Interviewer: The surface this nanobody covers is a largely helical face of a MarR family winged helix-turn-helix transcriptional regulator from Maricaulis, where hydrophobic side chains lie among acidic ones.

The target is: MSDIPHFDGRAAFLLRTQRFMDRLTEQLDRALAARGLSITVQQAGCVQALFHAGPASLARLAAELGISHQLVSHRINGLVRLGHVETSPDPQDARKRVVSLTVSGRDQAECLQPFLDGLDAAYADLFSEIGVDLNTAVEAATQGLSTRPVLDRMSGVLAAPV

The starting nanobody is: QVQLVETGGGLVQPGGSLKLSCAASGSISGIDSMGWYRQAPGKQRELVATMFSDGSIISEDSVKGRFTISRDNAKNTVYLQMNSLKPEDTAVYYCNAVNASFLYRYYWGQGTQVTVSS

The two are predicted to dock like this:
Amino acid sequence: MSDIPHFDGRAAFLLRTQRFMDRLTEQLDRALAARGLSITVQQAGCVQALFHAGPASLARLAAELGISHQLVSHRINGLVRLGHVETSPDPQDARKRVVSLTVSGRDQAECLQPFLDGLDAAYADLFSEIGVDLNTAVEAATQGLSTRPVLDRMSGVLAAPV
Amino acid sequence: QVQLVETGGGLVQPGGSLKLSCAASGSISGIDSMGWYRQAPGKQRELVATMFSDGSIISEDSVKGRFTISRDNAKNTVYLQMNSLKPEDTAVYYCNAVNASFLYRYYWGQGTQVTVSS
Repeated sequence: MSDIPHFDGRAAFLLRTQRFMDRLTEQLDRALAARGLSITVQQAGCVQALFHAGPASLARLAAELGISHQLVSHRINGLVRLGHVETSPDPQDARKRVVSLTVSGRDQAECLQPFLDGLDAAYADLFSEIGVDLNTAVEAATQGLSTRPVLDRMSGVLAAPV
Repeated sequence: QVQLVETGGGLVQPGGSLKLSCAASGSISGIDSMGWYRQAPGKQRELVATMFSDGSIISEDSVKGRFTISRDNAKNTVYLQMNSLKPEDTAVYYCNAVNASFLYRYYWGQGTQVTVSS
């Protein structure tokens, strides 16, 4: 039997991060449902943006949330089916369509606010337990990629034997 | 848990300039964006400009070329330089921060009045 390298290198980071996010999303969706909300964590960004910043086009929502038009459209369609969101002509420009919360959507958003207080506490507890604030670490890593992209970080190493 | 402290509003003539400032403090890890919204009487709150943690910027078309958003990361402060001000820019300007870590949370400043009149 040939030796198989142990898979504990930094190359597994992408997969481990995805598994973490999937696990957290599942737990958050269950927690939302347990608190009587019918929205998912994936839809919460749209609900929050509409609640706090008011009606918006799909393009504006996508820009504000930092996600694709296709993903925003998918999430908005789900919220329309749930009855939490509706579309209408822009009062200032009838050629534009705006997305807004319905009464039931606003009720969901109001219930979400105290849920977020509990979530902040849960994050603080988890980060203390593991000894690192993941918000700070991810922010630093994101800024590092903006400053010096992955390829630039590889160039000196790719030229040298390991 | 995030506090936003705004300064810089006031009364100005058409064509004039103002610089708004907003400093963030408290539990600021996970803040993904900081920026400015405005609300004129009887109108919906609207985006003016926001800057994401990766340095990317979005701004409303009506202010492009006139308003510039910038950030001092060491001070956790965002600025809005407003030039060539018009009467239609009259509004309460709100600083905003968004924590996008796993579920979006919005934070708002108290708002500062900007009045552009001849």

How do they meet?

Designer: Mainly through the binder's CDR3, with help from CDR1, CDR2 and the framework. All structures and outcomes here are computed, so real binding may differ. Numbering is sequential along each chain and follows no antibody scheme. Each mutant is compared with the parent, the best design so far.

Interviewer: In CDR3, L103 rests against target V41, A44, F115, L116 and L119. Is L103Y likely to strengthen binding?

Designer: No, it is predicted to weaken it greatly, leaving no reliable pose. That hydrophobic pocket probably struggles to accommodate a larger ring with a hydroxyl.

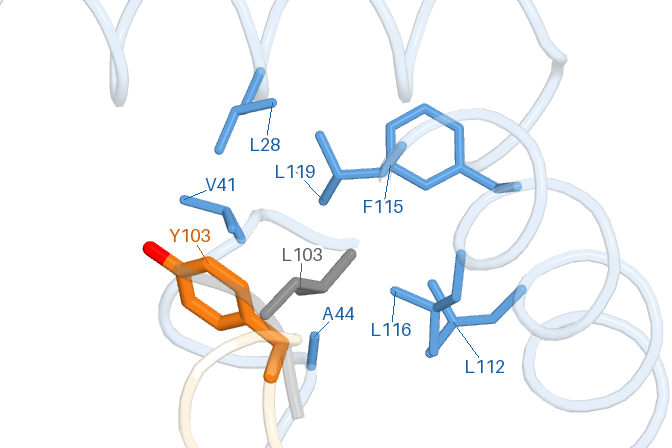
L103Y, with the old side chain gray, the new one orange, and target residues including V41, F115 and L119 blue. Dashes in these pictures mark polar contacts in a single prediction; the text counts only contacts that most of the models share.

Interviewer: S59 in CDR2 only grazes target R60. Tell me plainly whether S59T helps or harms.

Designer: Neither, really, in the prediction, so the parent stays. Threonine finds no lasting contact, and binder I58 loses its packing against target E64 at no evident cost.

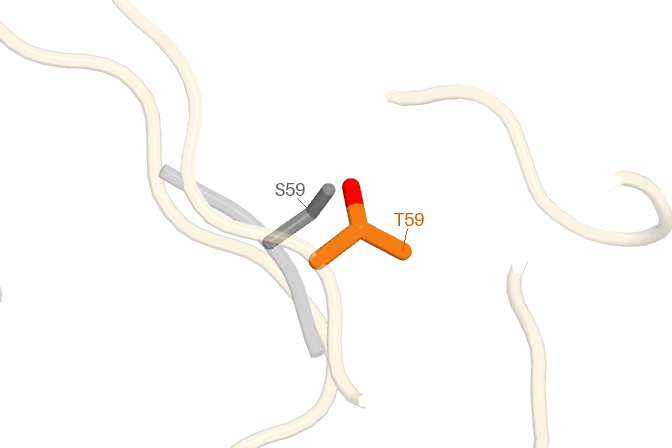
S59T, with no target residue near enough to draw.

Interviewer: Explain what S59D, an acid at that same spot, does to binding.

Designer: It leaves predicted binding about unchanged. Although target R60 is nearby, aspartate forms no steady contact, which suggests this position is peripheral. Serine stays.

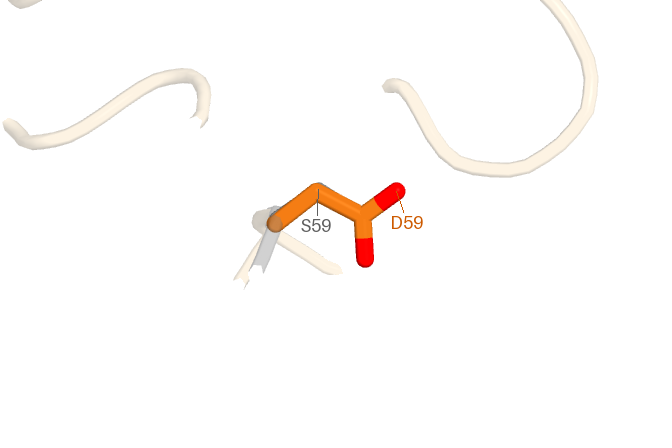
S59D, with the old binder overlaid on the new pose and no target residue close enough to show.

Interviewer: Binder S53 has no steady partner, F102 meets target M21, L24 and Y123, and binder Y106 meets target Q48, A49 and H52. How would you characterise the impact of S53R/F102A/Y106L on the bound state?

Designer: The modelled bound state is strongly destabilised, with no dependable pose. Removing two aromatic rings from CDR3 plausibly costs packing, but no swap can be blamed individually.

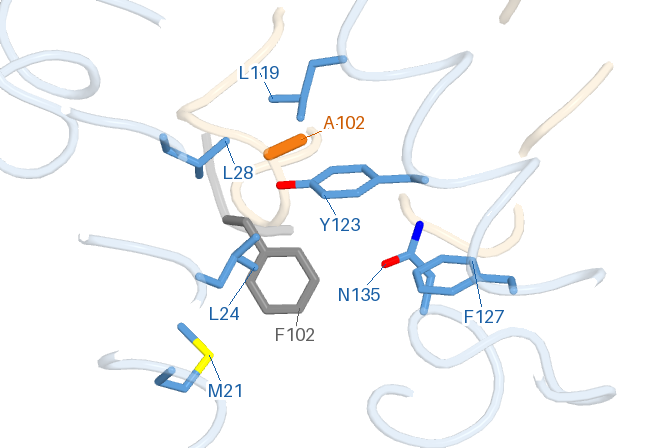
F102A overlaid on the parent's pose, near target M21, L24 and Y123.

Interviewer: I58V/L103F/Y104L changes the pocket leucine, along with binder I58, beside target A63 and E64. Binder Y104 lies against target G45, Q48 and L65, with hydrogen bonds to Q48 and the L65 backbone. Harmful or helpful?

Designer: Very harmful, the prediction suggests, and the binder cannot be placed with confidence. Phenylalanine may crowd the pocket as tyrosine seems to, though the other swaps could contribute.

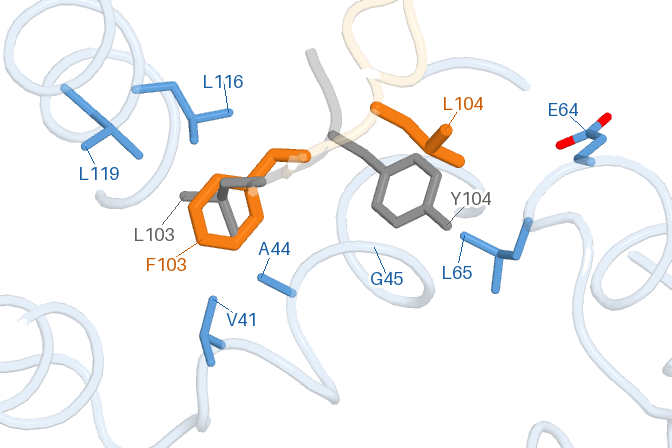
L103F and Y104L among target V41, G45, L65 and L119.

Interviewer: Binder G30 brushes target N135 and E139, and binder Y107 brushes target D120. Is G30S/L103K/Y107N, which also replaces the pocket leucine, likely to strengthen binding?

Designer: No, expected binding is far weaker, and no trustworthy pose emerges. Burying lysine's charge among hydrophobic residues is the likeliest problem, although this mutant doesn't isolate it.

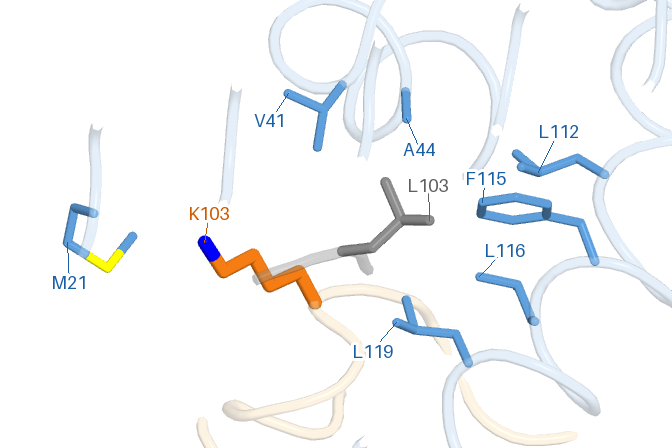
L103K overlaid on the parent's pose, among target V41, F115, L116 and L119.

Interviewer: Back to Y106 in CDR3, against target Q48, A49 and H52. Does Y106W help or harm?

Designer: It helps predicted binding, and this mutant becomes the parent. Tryptophan keeps those contacts and reaches target A53 and E64, so its broader ring probably covers this surface better. Elsewhere, binder F102 picks up target D120, while binder Y104 loses its packing on Q48 and its hydrogen bond to L65.

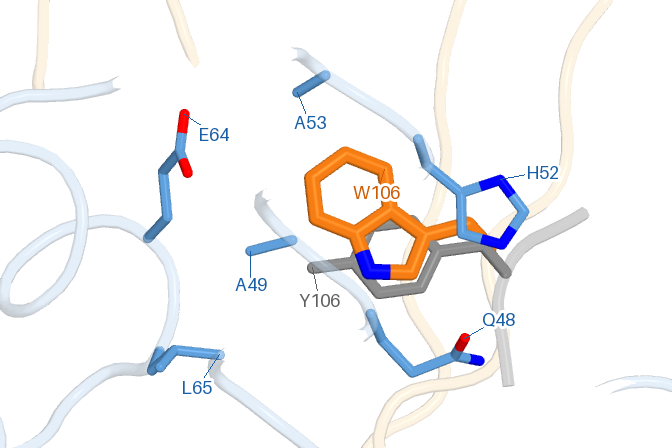
Y106W beside target Q48, A49, H52, A53 and E64.

Interviewer: Binder S29 now skims target N135, T136 and E139. Binder L103 fills its pocket, and Y104 lies on target G45 and L65, its backbone bonded to Q48. Explain what S29N/L103Y/Y104R does.

Designer: It severely impairs modelled binding. N29 only skims target T136, and Y103 loses target A44 and F115. R104 keeps target L65 and bonds to the E64 backbone, but gives up G45 and Q48. Binder F102 shifts from target D120 and Y123 to M21 and V41, and binder R105 gains a salt bridge to D120. L103Y is damaging alone, so it may explain much of this.

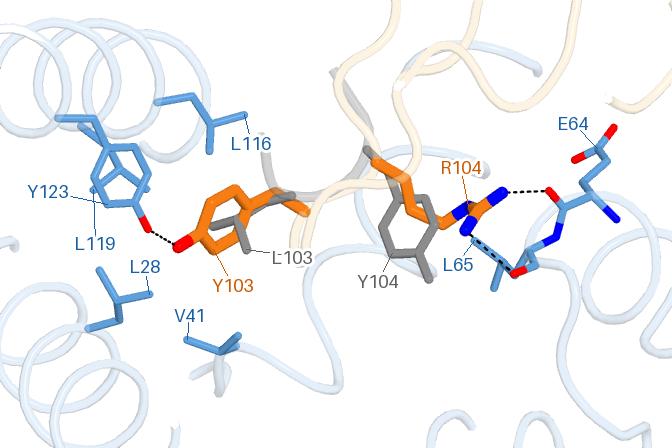
L103Y and Y104R with target V41, E64, L65, L116 and L119.

Interviewer: The parent's F102 sits against target D120 and Y123. How does F102L affect the bound state?

Designer: The computed bound state is stabilised, and the swap is carried forward. Leucine keeps those partners and adds target L119, perhaps because a branched chain fits against that helix better than a flat ring. Binder Y104 regains its packing on target Q48, while binder R105 loses a hydrogen bond to the target's L116 backbone.

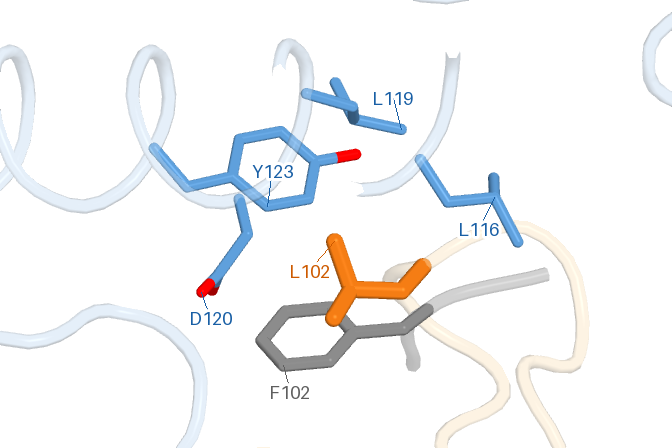
F102L beside target L116, L119, D120 and Y123.

Interviewer: S101 in CDR3 hydrogen-bonds to target N135 and, through its backbone, to Y123. Is S101A harmful or helpful?

Designer: Neither, apparently, as modelled, and serine stays. Alanine makes only glancing contact with those residues. The lost bonds may be worth little overall, since water can often satisfy such groups instead.

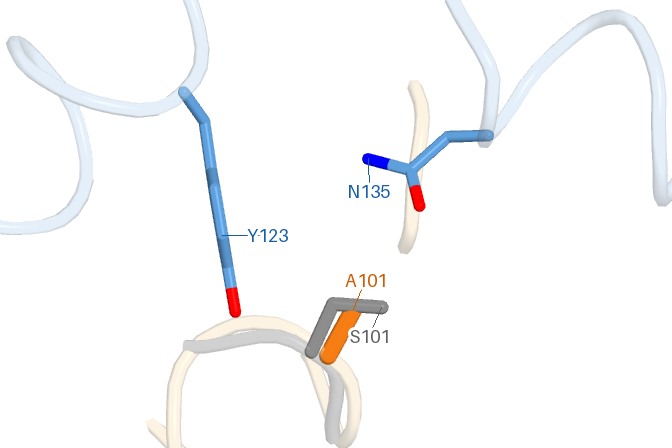
S101A beside target Y123 and N135.

Interviewer: Binder R105 leans on target L116 and forms a salt bridge with D117. S29A/S101T/R105F replaces it, the bonded S101, and S29, which skims target D133, N135 and T136. Is stronger binding likely?

Designer: No, it is predicted to be much weaker. A29 remains marginal, T101 touches target N135 without serine's hydrogen bonds, and F105 keeps L116 but cannot pair with D117. I suspect the missing charge, though the swaps come together.

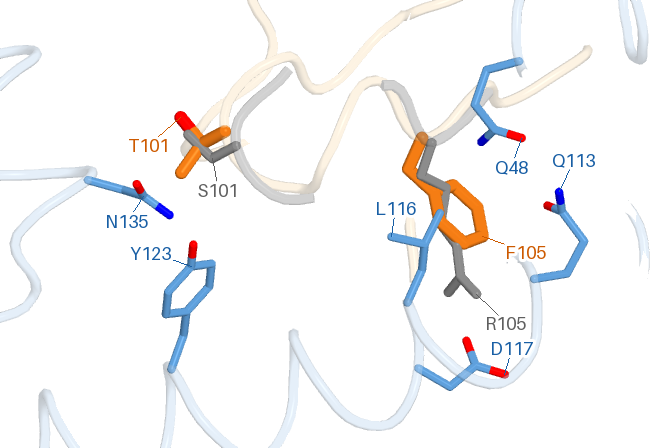
R105F and S101T with target L116, D117, Y123 and N135.

Interviewer: Binder Y104 covers target G45, Q48 and L65. Tell me plainly whether Y104W helps or harms.

Designer: Neither, by the prediction, so the parent is retained. Tryptophan makes the same contacts, including the backbone hydrogen bond to Q48. Either aromatic ring seems to serve.

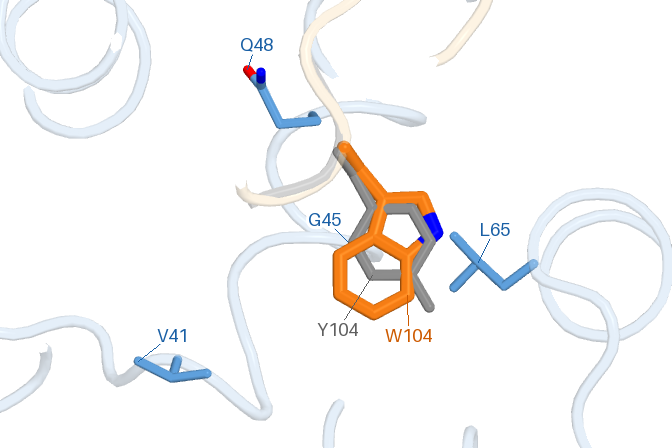
Y104W beside target V41, G45, Q48 and L65.

Interviewer: And what does Y104L do on that same patch?

Designer: It impairs expected binding. Leucine keeps target G45 and the backbone bond but no longer packs against Q48 or L65. Glycine leaves an open stretch of helix surface, and spanning it probably takes a broad ring.

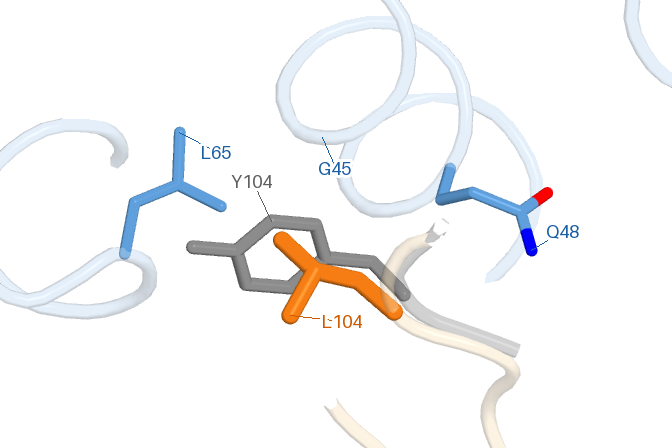
Y104L beside target G45, Q48 and L65.

Interviewer: F52 in CDR2 lies against target E64, L65 and G66, while A100 in CDR3 has no steady partner. How would you characterise F52G/A100P/Y104W, which also changes the ring over target G45?

Designer: The predicted bound state is stabilised, and all three swaps enter the parent. Neither G52 nor P100 holds a steady target contact, and W104 keeps tyrosine's, so contacts don't explain the gain. Y104W alone is neutral, which points to the other swaps or the combination. Proline might stiffen the loop, but that is conjecture.

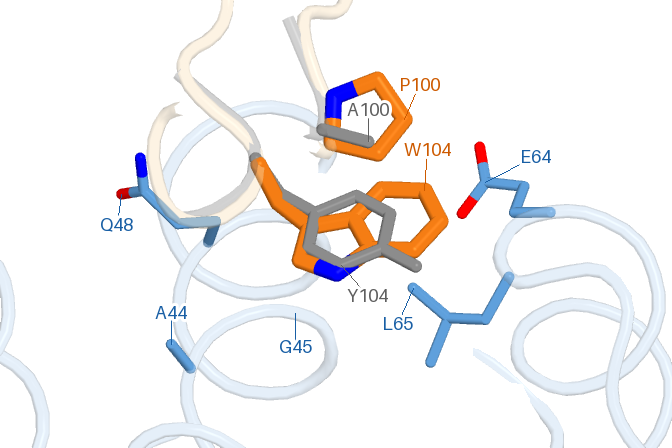
Y104W and A100P with target G45, Q48, E64 and L65.

Interviewer: Binder L102 nestles against target L119, D120 and Y123. Is L102A harmful or helpful?

Designer: Harmful, going by the prediction. Alanine merely grazes target L116 and L119, and is probably too short to supply the packing that leucine or phenylalanine offers.

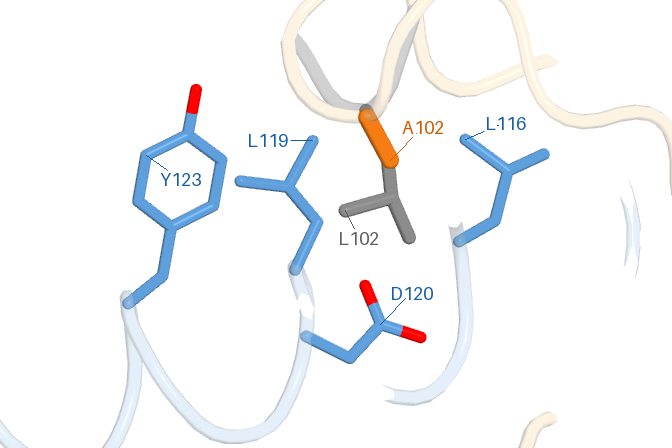
L102A near target L116, L119, D120 and Y123.

Interviewer: Binder R105 still rests on target L116 and pairs with D117. Is R105S likely to strengthen binding?

Designer: No, computed binding weakens sharply. Serine loses the salt bridge and scarcely reaches target Q48 and L116. Hydrogen bonds from binder S29 to target D133 and from binder S101 to target Y123 also disappear. The long, charged side chain may steady the wider interface.

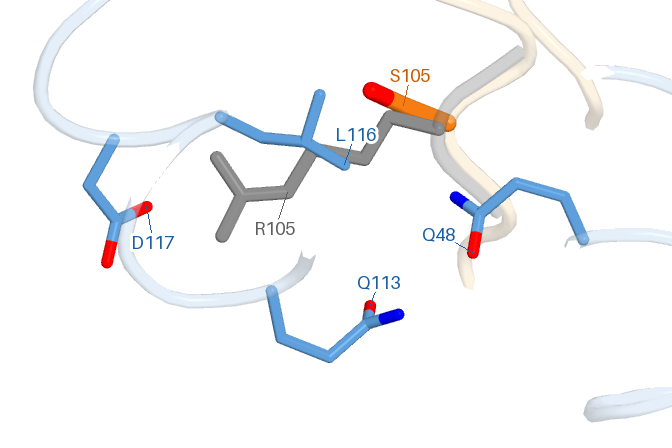
R105S near target Q48, Q113, L116 and D117.

Interviewer: Does R105K, at the same site, help or harm?

Designer: Neither, really, as predicted, and arginine stays. Lysine preserves both the L116 packing and the D117 salt bridge, suggesting that what matters is a positive charge on a long stem.

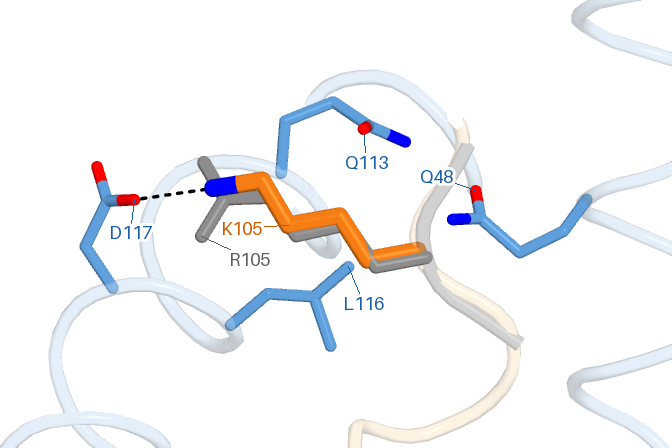
R105K near target Q48, Q113, L116 and D117.

Interviewer: Binder L103 now touches target L32, V41, F115, L116 and L119. S101N/L103S/R105W replaces it, the hydrogen-bonding serine and the salt-bridging arginine. Explain what that does.

Designer: It greatly impairs predicted binding, with no reliable pose to inspect. An underfilled pocket and a lost charge are both plausible causes, and this mutant cannot separate them.

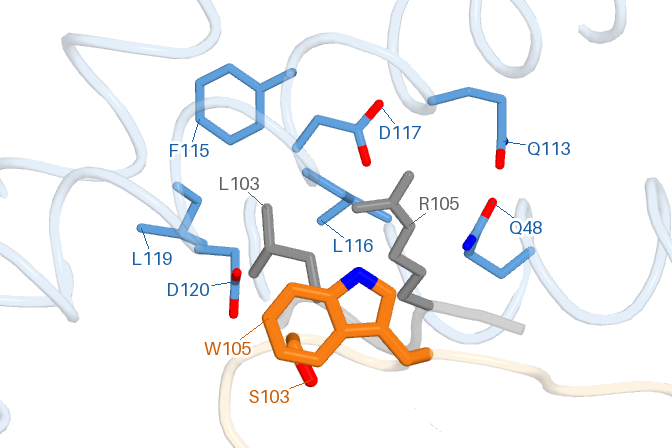
L103S and R105W with target F115, L116, D117 and L119.

Interviewer: Which design comes out best overall?

Designer: The one carrying F52G/A100P/F102L/Y104W/Y106W. It is predicted to bind far better than the start, with a confidently modelled interface.

Its sequence is: QVQLVETGGGLVQPGGSLKLSCAASGSISGIDSMGWYRQAPGKQRELVATMGSDGSIISEDSVKGRFTISRDNAKNTVYLQMNSLKPEDTAVYYCNAVNPSLLWRWYWGQGTQVTVSS

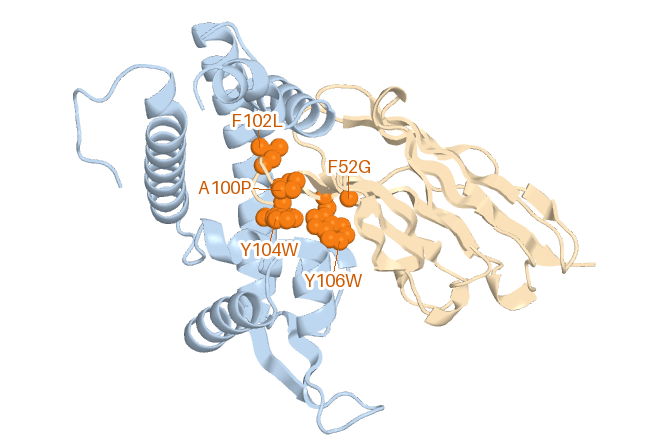
The whole final complex, with the target pale blue, the binder pale orange, and side chains that differ from the start as orange spheres.

Interviewer: So what does this target want from a binder?

Designer: The predictions favor an interface carried by CDR3 positions 102 to 106. At 102, leucine suits target L119, D120 and Y123 better than phenylalanine or alanine. At 103, leucine fills the pocket around target V41, F115 and L119, and every mutant replacing it fares far worse, though only tyrosine is tested alone. Position 104 takes tyrosine or tryptophan over target G45, Q48 and L65. Position 105 needs arginine or lysine to lie along target L116 and pair with D117. At 106, tryptophan is preferred to tyrosine, extending from target Q48 and H52 to A53 and E64.

Around that core, binder Y37, L47, I58 and W108 add packing, and S29 and S101 add hydrogen bonds. Position 59 tolerates threonine or aspartate, and 101 tolerates alanine. G52 and P100 are supported only together with W104. The predictions argue against bulk at 103, and less directly against charge or polarity there. They also argue against trimming 102 to alanine, removing the ring at 104, or giving up the long, positive side chain at 105.